The target is an archaeal four helix bundle protein.

Target sequence: MQDFKKLKVWQESRELVKEIYKITEKFPMNEQYGITSQMRRAVTSISANIAEGCGKATQKEFRRFLVIANGSNKEVENFLIISNDLGYVNGVQLGEISQRYEKIGKMLTSLIKKLR

Starting nanobody, numbered sequentially along the chain: EVQLVESGGGLVQPGGSLRLSCAASDYFFLDYDMGWYRQAPGKGREFVAAIDMFGKTKYADSVKGRFTISRDNSKNTVYLQMNSLRAEDTAVYYCAAEDIYDDKKVYWGQGTQVTVSS

This is the structural model for those sequences.
């Protein structure tokens, strides 16, 4: 129905995917099926659900997928905080990435509210 | 920040028709609810029509049944088809874009003159 590439929130989520894949490349190998895998699943789910919502015919269905995307954005925040606690991500890295997922969260929340 | 350029205004007789166009300079056109406003001399700017990203429309009572707003998301363009024009429709017509993420961010074009006169 709509071209998701023309939504800024999708482009922001695309950039977050790149950032997460880059930072998790350096995670310990014993995490490849642990937090690395979980974080990559969560971050790709953000962009995937935004895109899938754009394929729906109704605002109600679009909104439903945006809610799912927002949940996945919260999962990414959770995993980054835990990664910092474990020493896989330092405070500078966390601070830089947090600007992006916080922006995505604000954008999704505002759009979800508008679509009620 | 989106730039909006209106076109299609002009002089028309009562009962005539005009089609206004508004080209948006932003690749992220879906980020905006689009609208048309107008301002007659000595009056405030008034709402005419709006269309959201899904194509849902709203109209001022004064134009219902005569004006049709539409958008072409592939061309980053919004249109206003104005039929059965009356002298009281004479105004400068402005395109507006409202950011879907922040309702305090509204962007305006420079306007196009519509004159309905015998």
């Amino acid at each position: 129905m709509q071209d998701f590439k023309k939504l800024k929130v999708w482009q922001e989520s695309r950039e977050l995917v790149k950032e997460i894949y880059k930072i998790t490349e350096k995670f310990p190998m014993n995490e490849q099926y642990g937090i690395t895998s979980q974080m990559r699943r969560a971050v790709t789910s953000i962009s995937a659900n935004i895109a899938e919502g754009c394929g729906k015919a109704t605002q109600k269905e679009f909104r439903r997928f945006l809610v799912i995307a927002n949940g996945s954005n919260k999962e990414v925040e959770n995993f980054l905080i835990i990664s910092n606690d474990l020493g896989y991500v330092n405070g500078v890295q966390l601070g830089e990435i947090s600007q992006r997922y916080e922006k995505i969260g604000k954008m999704l929340t505002s759009l979800i509210k508008k679509l009620r | 920040e989106v730039q909006l350029v209106e076109s299609g205004g002009g002089l028309v007789q009562p009962g005539g028709s005009l089609r206004l166009s508004c080209a948006a300079s932003d690749y992220f056109f879906l980020d905006y609810d689009m609208g048309w406003y107008r301002q007659a001399p000595g009056k405030g700017r008034e709402f005419v029509a709006a269309i959201d990203m899904f194509g849902k429309t709203k109209y001022a009572d004064s134009v219902k049944g005569r004006f049709t707003i539409s958008r072409d998301n592939s061309k980053n363009t919004v249109y206003l088809q104005m039929n059965s024009l009356r002298a009281e429709d004479t105004a400068v017509y402005y395109c507006a874009a409202e950011d879907i993420y922040d309702d305090k961010k509204v962007y305006w074009g420079q306007g196009t003159q519509v004159t309905v006169s015998s």

Every structure and effect we discuss is computed rather than measured, and each outcome comes from comparing predicted interfaces.

## Variant 1: F28W

We begin in the nanobody's CDR1 with F28W, which ranks about level with the starting design. Phe28 lies against the target's Lys6, Leu7, Lys8 and Gln11, and tryptophan touches the same residues. The larger ring fits but finds no new partner, so the starting design remains our parent sequence.

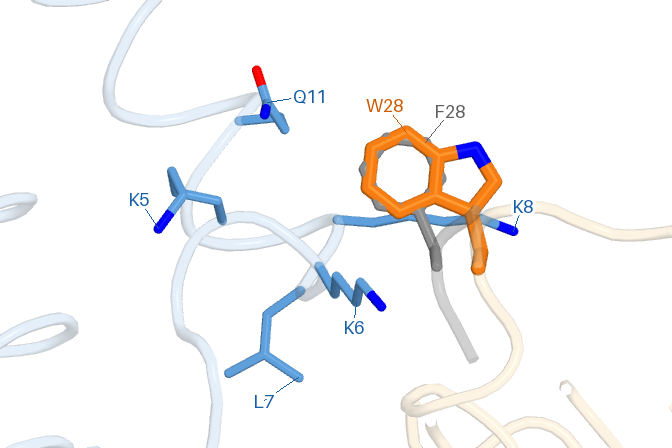
F28W beside target Lys6, Leu7, Lys8 and Gln11, with the old side chain in gray, the new one in orange and the target's residues in blue. These views use one predicted model apiece and draw its polar contacts as dashes; the text counts only contacts that most of the models share.

## Variant 2: D31N and F54T

With D31N in CDR1 and F54T in CDR2, predicted affinity increases. Asp31 hydrogen-bonds to the backbone of target Lys8. Asn31 keeps that bond and adds one to the backbone of Lys6, plausibly because an amide can donate hydrogen bonds as well as accept them. Meanwhile, Phe54 touches the target's Thr58, Gln59 and Phe62, whereas the smaller threonine reaches only Gln59. The new bond is an appealing explanation, but we cannot separate the mutations, and both enter the parent sequence.

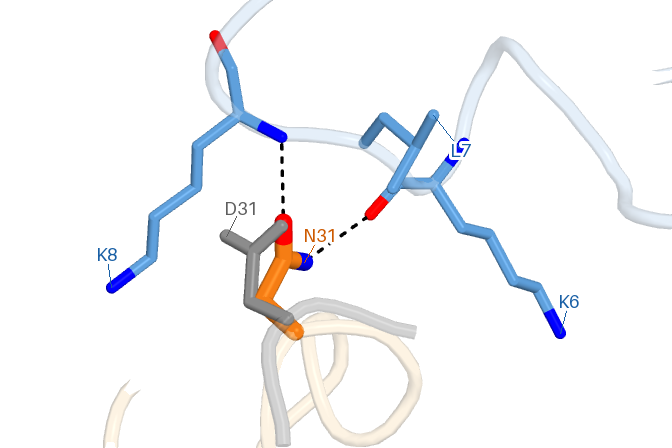
D31N with target Lys6, Leu7 and Lys8.

## Variant 3: T54Q and Y101W

Next come T54Q in CDR2 and Y101W in CDR3, and the pair scores far below the parent sequence. Gln54 meets target Gln59, as threonine does. Trp101 spreads onto the target's Leu7 and Leu111, but loses the bond that the tyrosine hydroxyl makes to the backbone of Val9. The binder's Tyr27 and Phe28 also give up contacts with target Lys6 and Lys8, respectively, although its Asp26 gains a salt bridge to Lys8. Extra ring surface may be a poor trade for a well-placed hydroxyl, though Gln54 could share the blame.

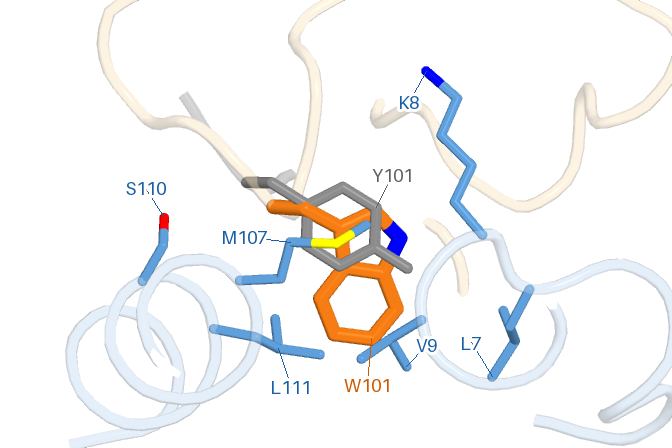
Y101W among target Leu7, Lys8, Val9, Met107, Ser110 and Leu111.

## Variant 4: Y101L

Y101L, on its own, ranks far lower than the parent sequence. Tyr101 touches the target's Lys8, Val9 and Met107, bonding to Val9 through its hydroxyl and to Ser110 through its own backbone. With leucine, the nanobody has no reliable predicted placement, so there are no new contacts to read. This isolated mutation suggests that hydrophobicity alone cannot replace tyrosine's ring and polar tip.

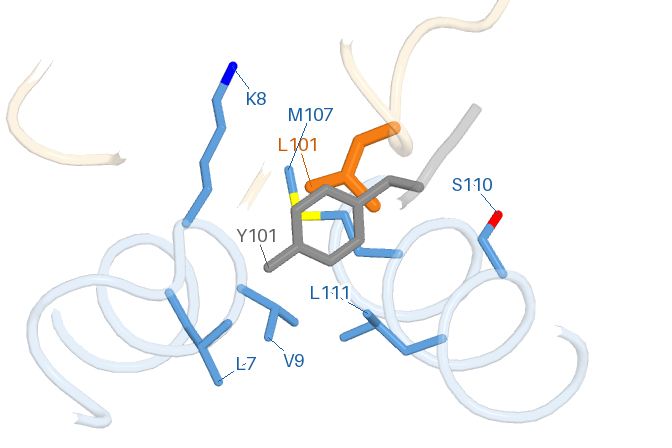
Y101L with target Val9, Met107, Ser110 and their neighbors.

## Variant 5: N31Y and M53P

Now we combine N31Y in CDR1 with M53P in CDR2, and predicted affinity decreases sharply. In the parent sequence, Asn31 bonds to the backbone of target Lys6 and Lys8, and Met53 rests against target Leu111. The variant's binding geometry is uncertain. Tyrosine may be too bulky so near the target's backbone, while proline shortens the side chain and constrains the loop. Either could be responsible.

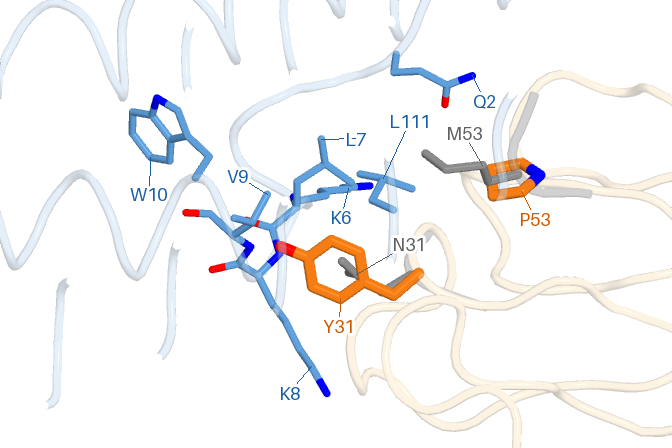
N31Y and M53P laid onto the earlier design's pose, near target Lys6, Leu7, Lys8 and Leu111.

## Variant 6: Y27R and D103H

Y27R in CDR1 and D103H in CDR3 leave predicted affinity essentially unchanged. Tyr27 leans on target Lys6, which arginine only grazes, and neither aspartate nor histidine at binder position 103 makes a lasting contact. Both positions appear to have some latitude. We keep the parent sequence as it is.

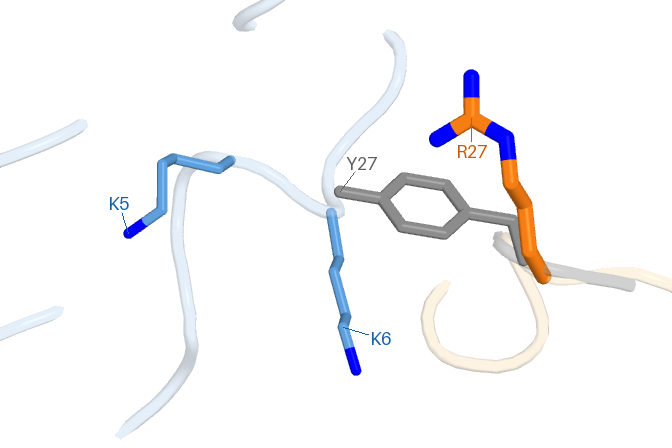
Y27R next to target Lys5 and Lys6.

## Variant 7: N31S and D103E

The variant carrying N31S and D103E scores far below the parent sequence. Ser31 still bonds to the backbone of target Lys8, but loses asparagine's bond to Lys6 and its close contact with Leu7 and Lys8. The binder's framework residue Asn73 picks up a backbone bond to Lys6, evidently without making up the difference. Since position 103 stays clear of the target, the likelier cause is that serine is too short to do asparagine's job.

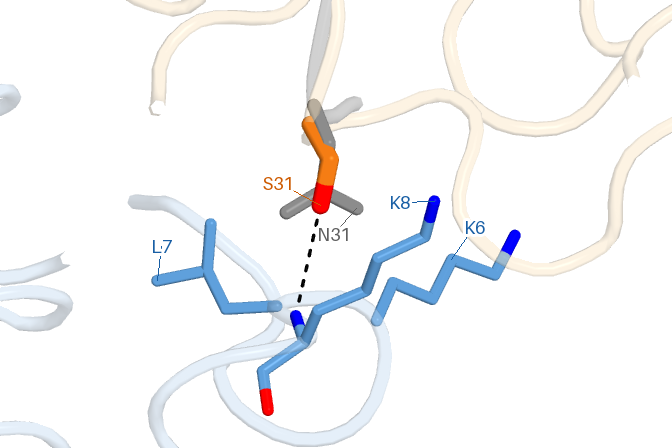
N31S beside target Lys6, Leu7 and Lys8.

## Variant 8: M53F

Back in CDR2, M53F ranks higher than the parent sequence. Methionine touches only target Leu111, while phenylalanine reaches Phe62, Leu111, Lys114 and Leu115. These helical residues offer an aromatic ring, leucine side chains and the hydrocarbon stem of a lysine, a good match for a broad nonpolar side chain. The gain belongs to this one mutation, probably through fuller coverage of that patch, and it comes despite the binder's Phe28 losing touch with target Gln11. We carry Phe53 forward.

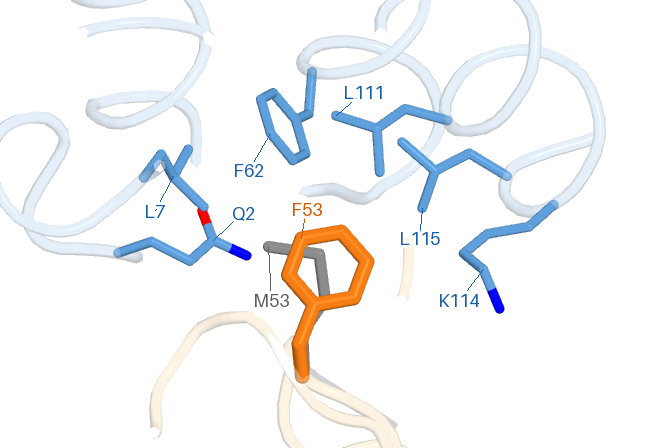
M53F among target Phe62, Leu111, Lys114 and Leu115.

## Variant 9: F28W and E98I

F28W returns, this time with E98I in CDR3, and the variant scores above the parent sequence. Here Phe28 touches target Lys6 and Lys8, and tryptophan extends that reach to Gln11. Glu98, which forms a salt bridge with target Lys114 in the starting design, by now only brushes it, and isoleucine makes no persistent contact. The binder's Phe53 also gains target Leu7.

F28W alone makes no difference in the starting design, so the gain could come from its new context, from E98I, or from both. The two join the parent sequence together.

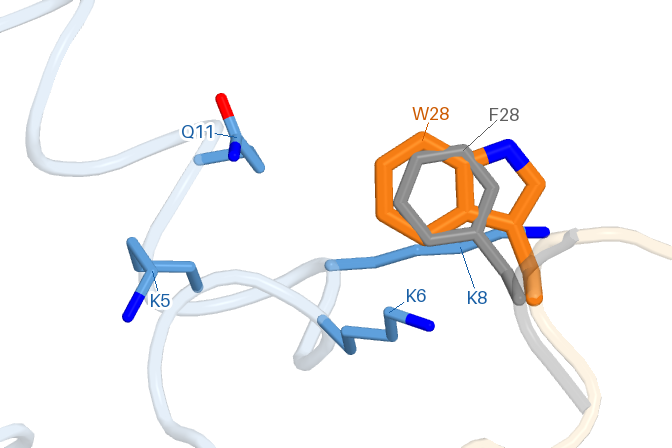
F28W with target Lys5, Lys6, Lys8 and Gln11.

## Variant 10: F53N

With F53N alone, predicted affinity decreases steeply. Phe53 sits among the target's Leu7, Phe62, Leu111 and Leu115, and with asparagine no dependable complex emerges. A small polar amide would leave much of this oily surface uncovered. Taken with the step from methionine to phenylalanine, this suggests that the patch rewards nonpolar bulk.

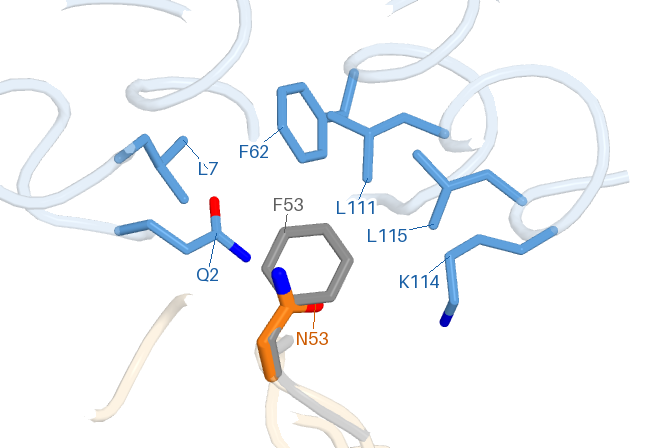
F53N laid onto the earlier design's pose, with target Leu7, Phe62, Leu111 and Leu115.

## Variant 11: N31Y and K56I

Pairing N31Y with K56I in CDR2 puts the variant far below the parent sequence. Its placement is unresolved, so we can only consider what is removed. Lys56 makes just a glancing contact with target Gln59, whereas Asn31 bonds to the backbone on both sides of target Leu7. That makes the tyrosine the stronger suspect.

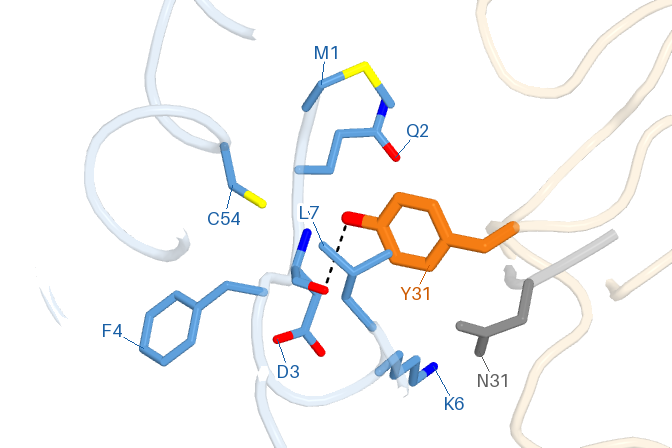
N31Y near target Gln2, Asp3, Phe4, Lys6 and Leu7.

## Variant 12: L30D and N31W

Two adjacent CDR1 mutations, L30D and N31W, rank far lower than the parent sequence. Leu30 normally nestles against the target's Gln2, Lys6 and Leu7, right beside Asn31. The variant cannot be positioned with confidence. A charge in place of leucine and a large ring in place of the compact amide could each upset the fit along this stretch.

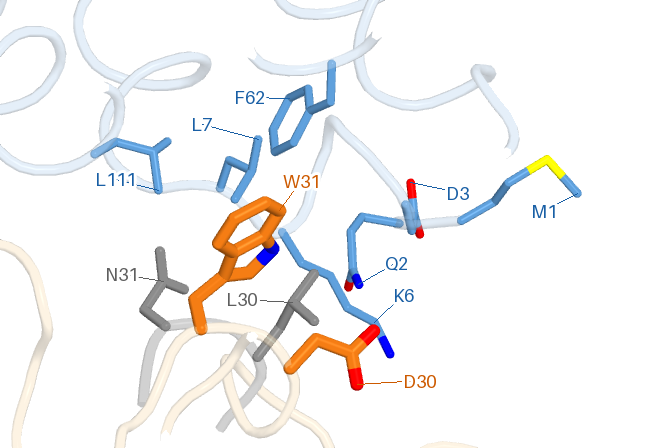
N31W and L30D near target Gln2, Lys6 and Leu7.

## Variant 13: N31Y and D52N

When N31Y is joined by D52N in CDR2, predicted affinity decreases greatly, and the docking is again uncertain. Asp52 hydrogen-bonds to target Gln59, something asparagine could in principle also do. Tyr31 has now fared badly with different partner mutations, which points to the ring as the shared problem, although it is never tested alone.

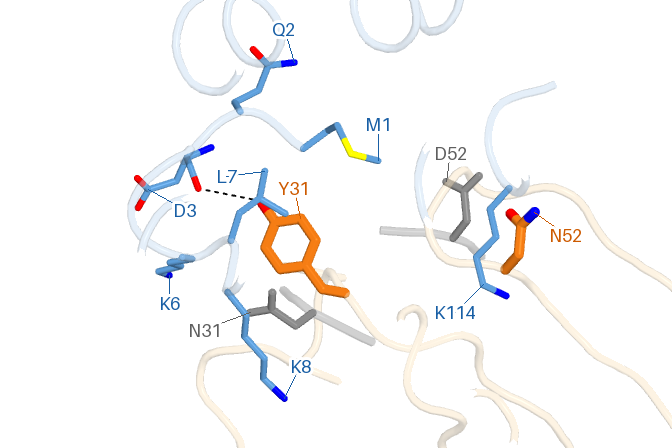
N31Y and D52N with target Lys6, Leu7, Lys8 and Lys114.

## Variant 14: N31T and D33V

N31T and D33V, both in CDR1, score far below the parent sequence and yield no trustworthy arrangement on the target. Threonine is small and polar, but lacks the amide that bonds to target Lys6 and Lys8. Valine cannot replace the salt bridge from Asp33 to target Lys114. With both polar anchors altered at once, we cannot say which matters more.

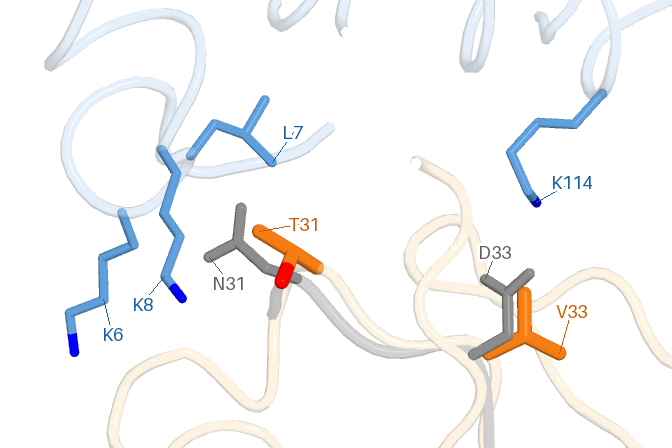
N31T and D33V laid onto the earlier design's pose, with target Lys6, Leu7, Lys8 and Lys114.

## Variant 15: F53D and Y101R

F53D in CDR2 together with Y101R in CDR3 ranks far lower than the parent sequence. No clear binding mode is predicted. Phe53 covers the target patch around Phe62 and Leu115, and Tyr101 lies against target Val9, Met107 and Leu111. Both mutations bring charge to largely nonpolar surfaces, where shedding water is likely to be costly.

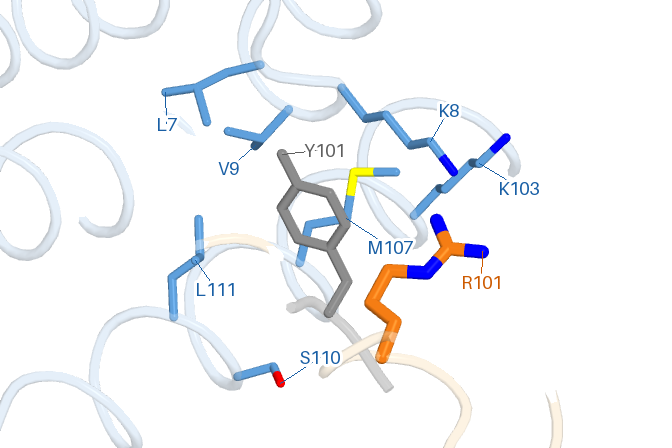
Y101R with target Val9, Met107, Ser110, Leu111 and their neighbors.

## Variant 16: D52S and Y101F

For D52S in CDR2 with Y101F in CDR3, predicted affinity decreases. Ser52 loses aspartate's hydrogen bond and scarcely reaches target Gln59. Phe101 retains contact with the target's Val9, Met107 and Leu111, and its backbone still bonds to Ser110. Without the hydroxyl, however, the bonds to the backbone of Lys8 and Val9 disappear. The drop is milder than with the other replacements for Tyr101, suggesting that the ring does part of the work. The cost could lie with either mutation.

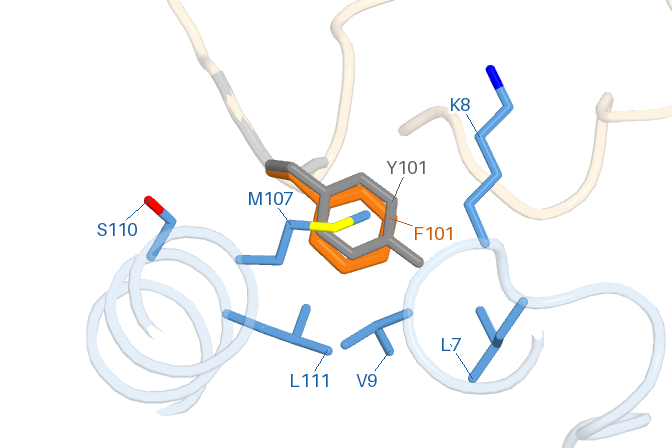
Y101F among target Lys8, Val9, Met107, Ser110 and Leu111.

## Variant 17: L30D and Y101I

L30D in CDR1 with Y101I in CDR3 scores far below the parent sequence. Asp30 keeps target Lys6 but loses leucine's contacts with Gln2 and Leu7. Ile101 touches the target's Met107, Ser110 and Leu111, yet no longer reaches Lys8 or Val9 and makes none of tyrosine's hydrogen bonds. The binder's Phe53 also slips off target Leu7, while its Lys56 settles against Gln59. Both mutations appear to loosen the hold on the target's N-terminal segment.

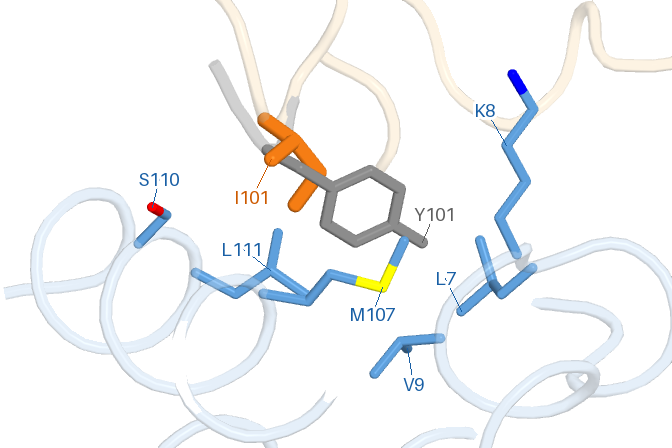
Y101I with target Leu7, Lys8, Val9, Met107, Ser110 and Leu111.

## What this target wants

The best design is variant 9, which carries F28W, D31N, M53F, F54T and E98I. It ranks far higher than the starting design, and its interface is predicted with confidence.

Final sequence: EVQLVESGGGLVQPGGSLRLSCAASDYWFLNYDMGWYRQAPGKGREFVAAIDFTGKTKYADSVKGRFTISRDNSKNTVYLQMNSLRAEDTAVYYCAAIDIYDDKKVYWGQGTQVTVSS

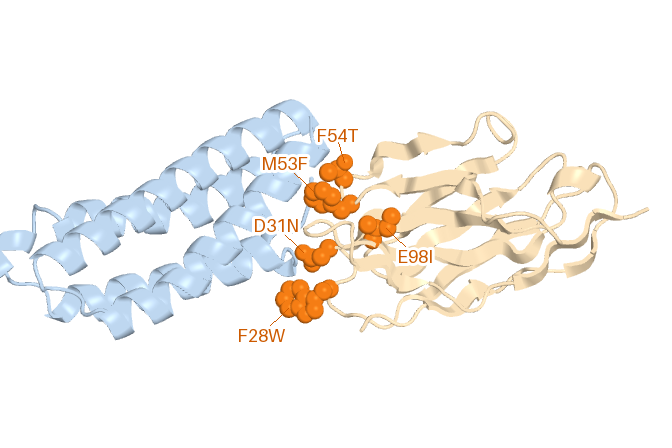
The final complex, with the target in pale blue, the binder in pale orange and the side chains that differ from the start as orange spheres.

The predictions favor a binder that combines hydrogen bonds to the target's N-terminal backbone with nonpolar cover for the nearby helices. At binder position 31 they favor a compact amide, asparagine, bonding to target Lys6 and Lys8. At 101 they favor tyrosine, with its ring against target Val9, Met107 and Leu111 and its hydroxyl reaching the backbone of Lys8 and Val9. At 53 they favor phenylalanine, filling the patch formed by target Leu7, Phe62, Leu111 and Leu115.

The supporting roles are less firmly established. The binder's Trp28 and Leu30 line the N-terminal segment, Asp33 and Ile100 meet target Lys114, and Asp52 and Thr54 bond to target Gln59. Binder positions 27 and 103 appear more forgiving.

The predictions argue against polar or charged residues at binder position 53 and against replacing Tyr101. On the evidence of paired mutations, they also disfavor aspartate at 30, and either bulky rings or short hydroxyl side chains at 31.